Student: The target is Fur-regulated basic protein A from Bacillaceae, or possibly one domain of it.

Target sequence: MFGKDKIKKKSIDEELIQKIHQLKIEKNRMSTLIKNSVDLNDGVYVDQECINGKYFFLLREARYRKVKGIH

Starting antibody Fv: VH: DVQLQESGPGLVKPSQSLSLTCSVTGYSITSDHYWSWIRQFPGNKLEWMGYIEADGDTTFNPSLKSRFSITRDTSKNQFFLKLNSVTTEDTATYYCTREPIGEPSSGFWGQGTSVTVSS VL: DIQLTQTTSSLSASLGDRVTISCRASQDVYLFLNWYQQKPDGTVKLLIYYADDLQSGVPSRFTASGSGRDYSLAISNLEQEDIATYFCQQMLYSPETFGGGTKLEIK

Computed backbone of the complex, before any changes:
């Protein structure tokens, strides 16, 4: 059980960092799209807010796991 | 606009306690974010002291051990620093901050308040 | 604790120049690195968070990059108001830590 739990925790941390990087790329693409466009529909702004929300949430989660880890 | 302002005594005697207040306007300290104390020593070295989260959870620099605490008054939208048993090595400029994780316009610092520990 | 090293403690440049300030972490900080500007009067402003995200209201002539242990802040088209000390900060590992600062002087 301990070995499995360590592997699970380590895998989740790697997936978390990778997801954060993916969301950062998506956030930057969305920001560029909006800046270079006119008359975008409301769905684009909703998507932007969703991407931003996930991004900042995962940043806080990564800090929590690293800061609060074993201690 | 979010603004933070430090207040408190500028002079404290050794072995006494330092108490500082951070007054926050434009955003509720219980809504989101991490609310921190940071100090700058003579010679420009910056030290993170700790933070209190929107839900009241705190995290402190181990270098301060049990001397340091952060509390708050949510009805006044203020959070506080208390540092016990001060020495001349605690002489610094103290800043309160909102850390830059969160919504756009993310991080802010107060103007800082100078504290001298001297007999 | 994570050490952040800014090897250049002071630099001088001319108006209109481009300068780059470096920050090296003692281990990977996974892009959790911020840049701050401290003016001579002691006021501090966030410039960059999470390696290259620009704080609202900061001019686009401030840019940043990096990954792993190595990060940099670039300032293009230097202006008089850029006279300041620049600090990096990592905010992933506790305790959060700062670099020693790089003082920028114009002329």
């Amino acid at each position: 059980m301990f070995g499995k739990d360590k592997i699970k925790k380590k895998s989740i941390d790697e997936e978390l960092i990778q997801k954060i990087h993916q969301l950062k790329i998506e956030k930057n693409r969305m920001s560029t799209l909006i800046k270079n466009s006119v008359d975008l529909n409301d769905g684009v702004y909703v998507d932007q807010e969703c991407i931003n929300g996930k991004y900042f949430f995962l940043l806080r989660e990564a800090r929590y796991r690293k800061v609060k880890g074993i201690h | 606009d979010v603004q933070l302002q430090e207040s408190g005594p500028g002079l404290v005697k050794p072995s006494q306690s330092l108490s500082l207040t951070c007054s926050v306007t434009g955003y509720s300290i219980t809504s989101d974010h991490y609310w921190s104390w940071i100090r700058q020593f003579p010679g420009n070295k910056l030290e993170w002291m700790g933070y209190i989260e929107a839900d009241g959870d705190t995290t402190f620099n181990p270098s301060l051990k049990s001397r340091f605490s952060i509390t708050r008054d949510t009805s006044k939208n203020q959070f506080f620093l208390k540092l016990n048993s001060v020495t001349t090595e605690d002489t610094a400029t103290y800043y309160c901050t909102r850390e830059p994780i969160g919504e756009p316009s993310s991080g802010f610092w107060g103007q800082g308040t100078s504290v001298t520990v001297s007999s | 604790d994570i050490q952040l090293t800014q090897t250049t403690s002071s630099l001088s440049a001319s108006l209109g120049d481009r300068v780059t300030i470096s920050c090296r972490a003692s281990q990977d900080v996974y892009l959790f690195l911020n840049w701050y500007q401290q003016k001579p009067d002691g006021t501090v402003k966030l410039l960059i968070y999470y390696a290259d995200d620009l704080q609202s209201g900061v001019p686009s002539r401030f840019t940043a990059s990096g990954s792993g242990r190595d990060y940099s802040l670039a300032i293009s088209n230097l202006e008089q108001e850029d006279i300041a000390t620049y600090f990096c900060q990592q905010m992933l590992y506790s305790p959060e830590t700062f670099g020693g600062g790089t003082k920028l002087e114009i002329k």

Every structure and outcome here comes from computation rather than measurement.

Numbering sequentially along each chain, what does light-chain F32->P do?

Tutor: It is predicted to be neutral. In CDR-L1, F32 rests against target L59, A62 and R63, while proline reaches only L59. The pose shifts, and new contacts, including heavy-chain T59 against target K66, may offset those lost. The starting design remains the incumbent.

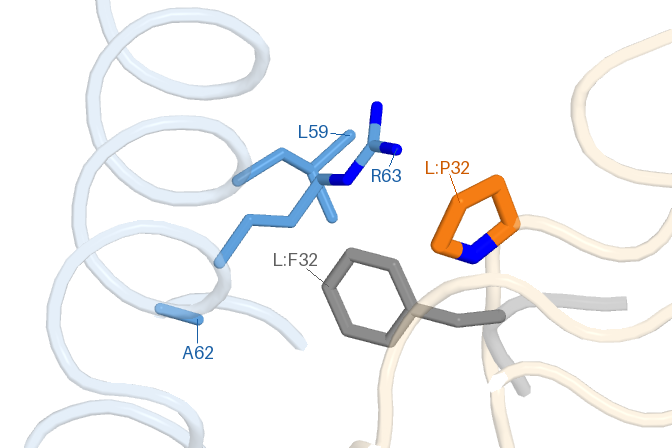
Light-chain F32->P beside target L59, A62 and R63, with the old side chain gray, the new one orange and target residues blue. Here and below, any dashes link polar atoms that lie close in one sampled model; the text counts only contacts that most of the models share.

Student: What about heavy-chain I101->Q?

Tutor: Neutral again, by prediction, so it is not kept. This CDR-H3 isoleucine lies against target R60 and R63, and glutamine holds only R60. Heavy-chain E103 gains a salt bridge to R60, which may compensate.

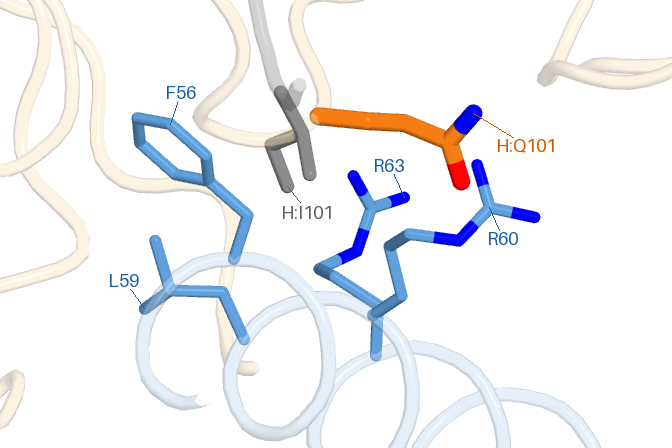
Heavy-chain I101->Q with target F56, L59, R60 and R63.

Student: And heavy-chain Y51->F?

Tutor: No real change is predicted. The CDR-H2 tyrosine only grazes target R63 and V67. Without the hydroxyl, the ring settles against V67, but light-chain M91 loses its packing with R63. The incumbent stays.

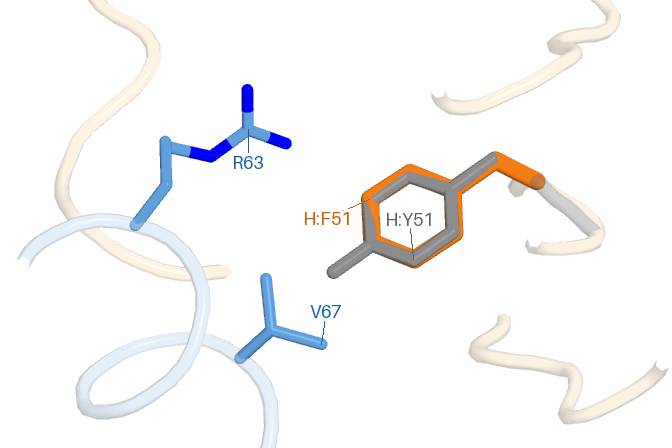
Heavy-chain Y51->F near target R63 and V67, with the old binder laid onto the new pose.

Student: How does light-chain D53->Y fare?

Tutor: It is predicted to be deleterious and is dropped. In CDR-L2, D53 forms salt bridges with target K24 and K27 and a hydrogen bond with Y55. With tyrosine, the antibody cannot be placed reliably. A bulky ring may fit poorly where a short polar group sat.

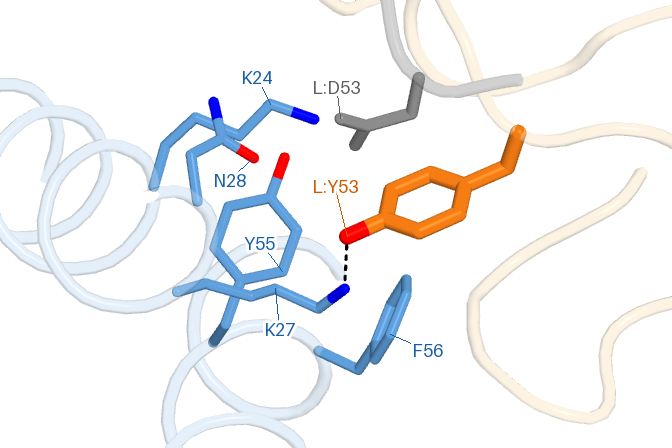
Light-chain D53->Y with target K24, K27, N28, Y55 and F56.

Student: What happens with light-chain A51->E?

Tutor: This swap is predicted to be beneficial, and the design becomes the incumbent. The CDR-L2 alanine has no consistent contact, and glutamate merely brushes target H21 and K24. Light-chain L31 and L92 gain packing with target I20 and A62 respectively, while light-chain Y50 lets go of I20 and K24. Extra negative charge near a lysine plausibly helps, though the direct contacts are too faint to settle it.

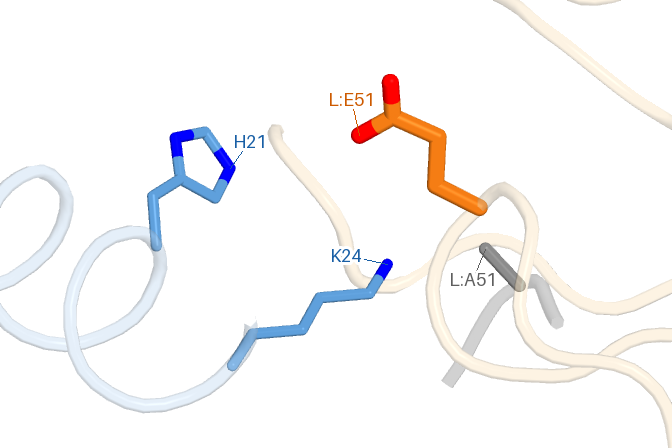
Light-chain A51->E beside target H21 and K24.

Student: On that incumbent, what does light-chain L31->M do?

Tutor: The prediction is deleterious, so leucine stays. It sits in CDR-L1 against target I20 and H21, whereas methionine keeps only I20. Light-chain F32 also loses target R63, and light-chain L92 loses A62. Branched leucine may brace this patch better than a flexible, straight side chain.

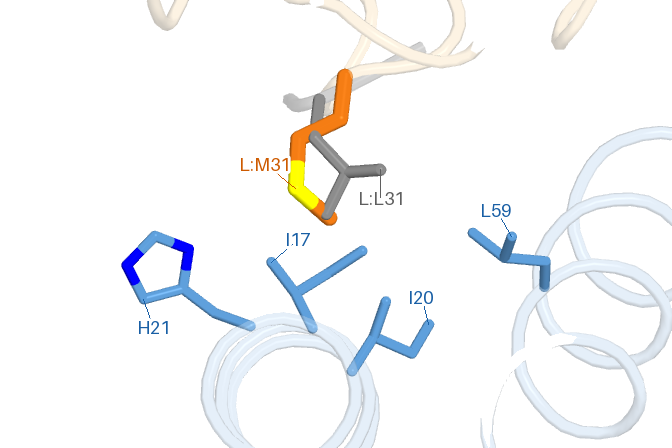
Light-chain L31->M with target I17, I20, H21 and L59.

Student: What about light-chain D53->Y now that E51 is nearby?

Tutor: Here it is predicted to be strongly deleterious. The incumbent's D53 pairs with target K24, and tyrosine again leaves no dependable pose. The added acid evidently cannot rescue the ring, and the swap is discarded.

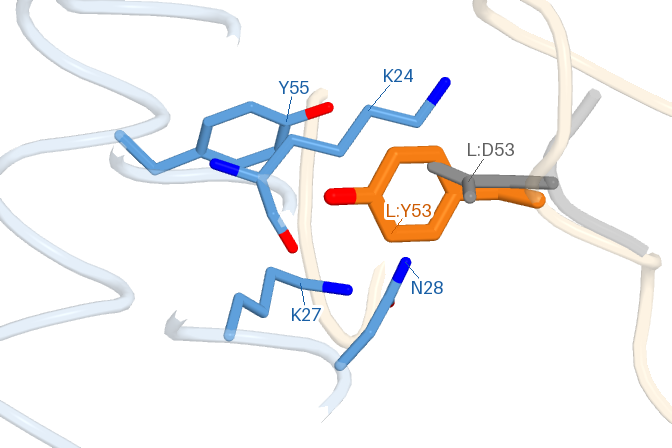
Light-chain D53->Y near target K24, K27, N28 and Y55, with the variant laid onto the earlier design's pose.

Student: And heavy-chain S105->G + light-chain F32->L?

Tutor: Together they are predicted to be strongly deleterious, and neither is kept. Beforehand, S105 in CDR-H3 touches target F56, and F32 covers target L59, A62 and R63. Afterwards, no reliable pose emerges. Glycine could loosen the loop and leucine offers less surface, but this design cannot apportion the blame.

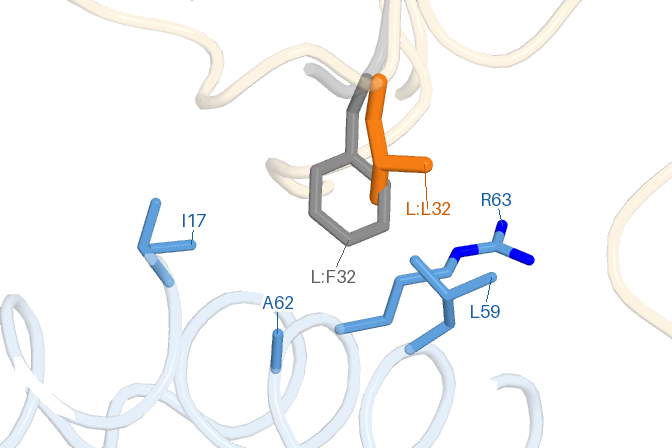
The light-chain F32->L swap near target I17, L59, A62 and R63, with the variant laid onto the earlier design's pose.

Student: What comes of heavy-chain I101->Q + light-chain D53->N?

Tutor: The pair is predicted to be beneficial, giving a new incumbent. Q101 keeps target R60 and releases R63. N53 trades the salt bridge to target K24 for a hydrogen bond to K27 and packing against F56. The pose shifts, and heavy-chain E53, D55 and D57 all gain salt bridges to target K68, although some packing is lost elsewhere.

Student: Which swap is responsible?

Tutor: That is unresolved. Glutamine alone was neutral in an earlier background, but asparagine has not appeared alone. The result does suggest that light-chain position 53 can do without its charge, so tyrosine's trouble is more likely its bulk.

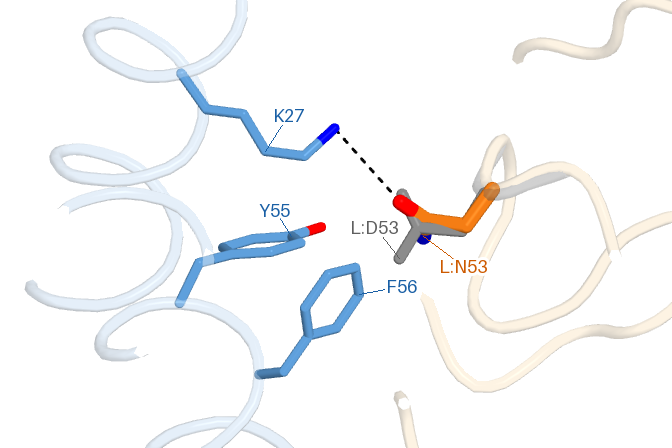
The light-chain D53->N swap with target K27, Y55 and F56, the old binder laid onto the new pose.

Student: Next door, what does light-chain D52->P do?

Tutor: A strongly deleterious effect is predicted, so aspartate stays. D52 forms a salt bridge with target K24, and the proline variant has no trustworthy pose. Proline removes both the charge and a backbone NH while constraining CDR-L2, and any of these could matter.

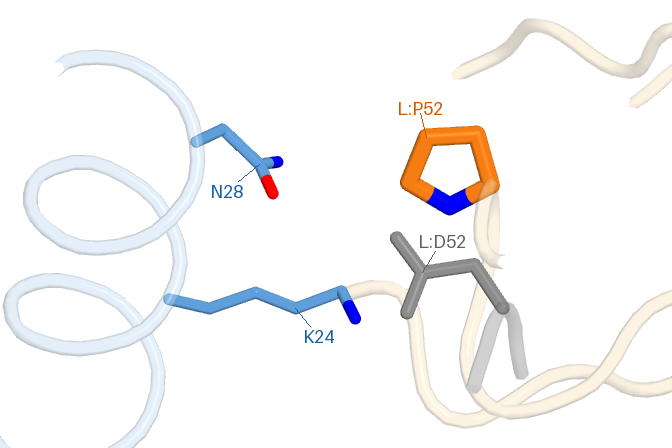
Light-chain D52->P beside target K24 and N28.

Student: How about heavy-chain Q101->A + light-chain Y93->R?

Tutor: This design is also predicted to be strongly deleterious and is set aside. Q101 lies against target R60, which alanine scarcely reaches. Y93, in CDR-L3, lies against target K66, which arginine scarcely touches, and light-chain L92 loses K66 too. Lost surface and repulsion between like charges are both plausible causes, but neither swap is isolated.

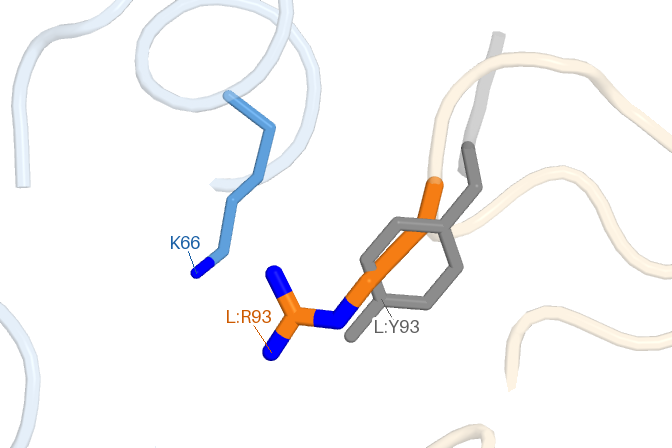
The light-chain Y93->R swap beside target K66.

Student: And heavy-chain G102->R?

Tutor: It comes out deleterious in the prediction and is not adopted. The CDR-H3 glycine hardly meets target F56, while arginine packs against it, and heavy-chain D55 loses its salt bridge to target K68. The new contact may be outweighed by adding positive charge against a basic surface, or by losing glycine's backbone freedom.

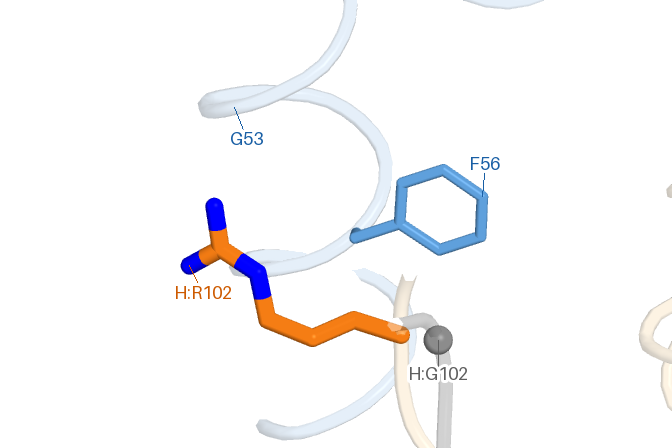
Heavy-chain G102->R with target G53 and F56.

Student: What does light-chain Y30->L change?

Tutor: Little: it is predicted to be neutral, and tyrosine stays. Either residue at this CDR-L1 position rests on target I17, so nonpolar contact seems sufficient. The bridge from heavy-chain D55 to target K68 disappears here too, making its loss a weak explanation for any setback.

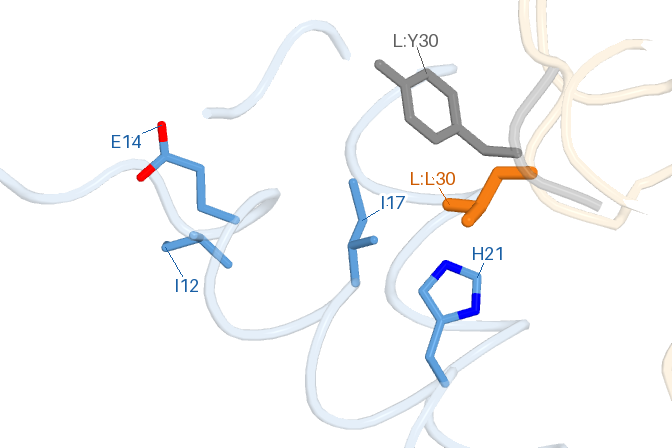
Light-chain Y30->L with target I12, E14, I17 and H21.

Student: What about light-chain F32->L by itself?

Tutor: That is predicted to be deleterious, so the incumbent holds. Leucine touches target L59 and R63 just as phenylalanine does, and only that same heavy-chain D55 bridge goes, so the contacts explain little. A flat ring may fit this pose better, although proline's neutral result in a shifted pose shows that a ring of this kind is not always required.

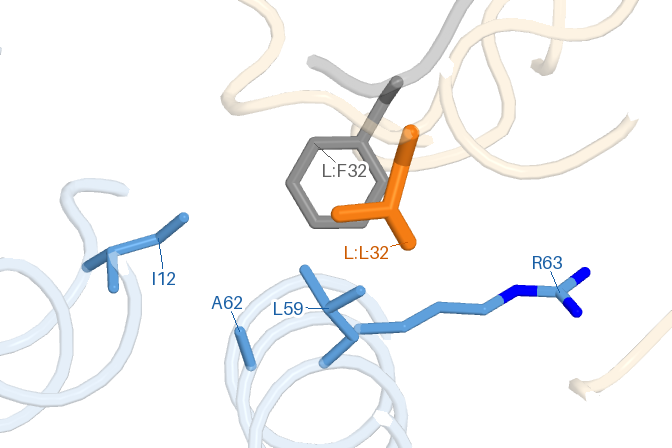
Light-chain F32->L with target I12, L59, A62 and R63.

Student: How does heavy-chain Y34->F turn out?

Tutor: Deleterious, according to the prediction, and it is dropped. The CDR-H1 tyrosine lies against target R63 and V67, while phenylalanine meets R63 and Y64. Light-chain F32 regains target A62, and heavy-chain D55 again loses K68. The hydroxyl may help orient the ring, but no hydrogen bond is seen to support that.

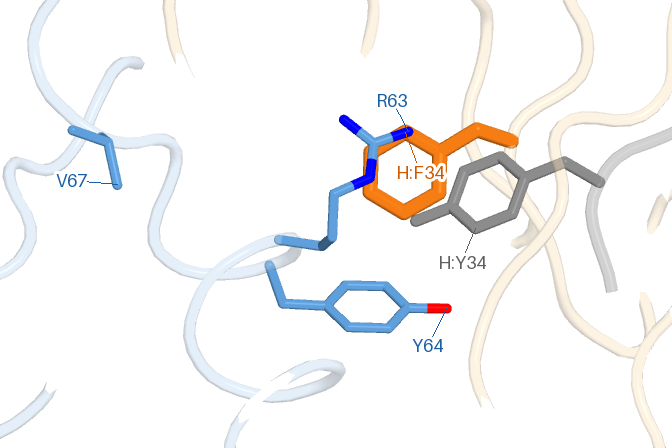
Heavy-chain Y34->F with target R63, Y64 and V67.

Student: And heavy-chain Y51->F on the present incumbent?

Tutor: As before, the swap is predicted to be neutral and is not kept. A glancing approach to target R63 and V67 becomes packing against V67, and light-chain F32 picks up target A62. This hydroxyl appears dispensable in both backgrounds.

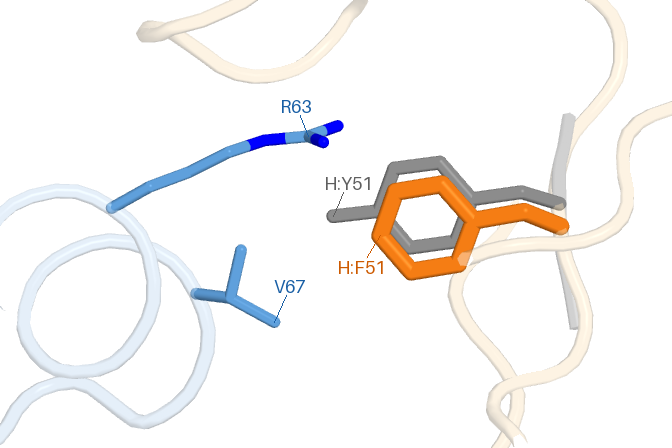
Heavy-chain Y51->F beside target R63 and V67.

Student: What does light-chain F32->Y do?

Tutor: It is predicted to be beneficial and becomes the incumbent. Tyrosine preserves the packing against target L59 and R63 and adds a hydrogen bond to the backbone of L59. Light-chain N53 loses its hydrogen bond to target K27. The likely advantage is a polar anchor gained without giving up the ring's surface.

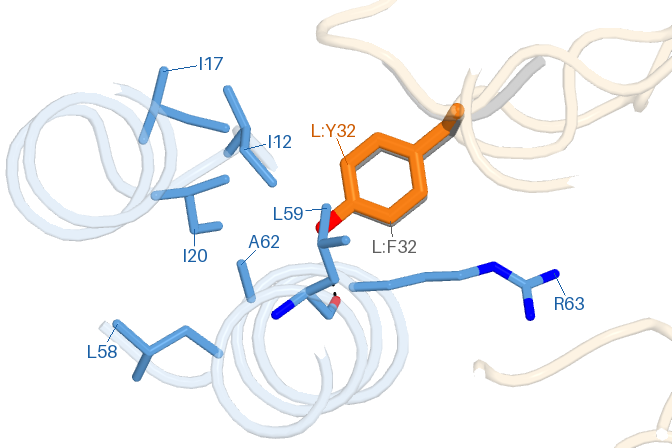
Light-chain F32->Y with target I12, I17, I20, L58, L59, A62 and R63.

Student: Which design is best overall?

Tutor: That one, carrying heavy-chain I101->Q + light-chain F32->Y + light-chain A51->E + light-chain D53->N. It is predicted to be far better than the start, though its modelled interface is only moderately confident.

Final sequence: VH: DVQLQESGPGLVKPSQSLSLTCSVTGYSITSDHYWSWIRQFPGNKLEWMGYIEADGDTTFNPSLKSRFSITRDTSKNQFFLKLNSVTTEDTATYYCTREPQGEPSSGFWGQGTSVTVSS VL: DIQLTQTTSSLSASLGDRVTISCRASQDVYLYLNWYQQKPDGTVKLLIYYEDNLQSGVPSRFTASGSGRDYSLAISNLEQEDIATYFCQQMLYSPETFGGGTKLEIK

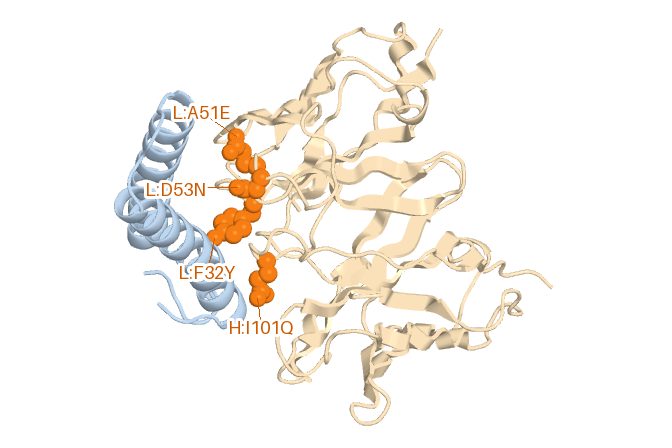
The whole final complex, with the target pale blue, the binder pale orange and side chains that differ from the start as orange spheres.

Student: So what does this target want from a binder?

Tutor: The predictions favor acids facing its basic residues, with nonpolar packing between them. In the final model, target K24 pairs with light-chain E51 and D52, target R63 with heavy-chain E99 and light-chain E96, and target K68 with heavy-chain E53, D55 and D57.

For packing, they favor tyrosine at light-chain 32 against target L59 and R63, tyrosine at heavy-chain 34 against target R63 and V67, and leucine at light-chain 31. Light-chain Y49 and Y50 cover target F56, where a small polar residue suits light-chain 53, and light-chain L92 and Y93 lie along target K66. There is latitude elsewhere: tyrosine or leucine at light-chain 30, either aromatic tried at heavy-chain 51, and isoleucine or glutamine at heavy-chain 101.

They disfavor tyrosine at light-chain 53, proline at light-chain 52, leucine at light-chain 32, methionine at light-chain 31 and phenylalanine at heavy-chain 34. Added arginine also looks unpromising against this basic face, although only heavy-chain 102 shows that in isolation.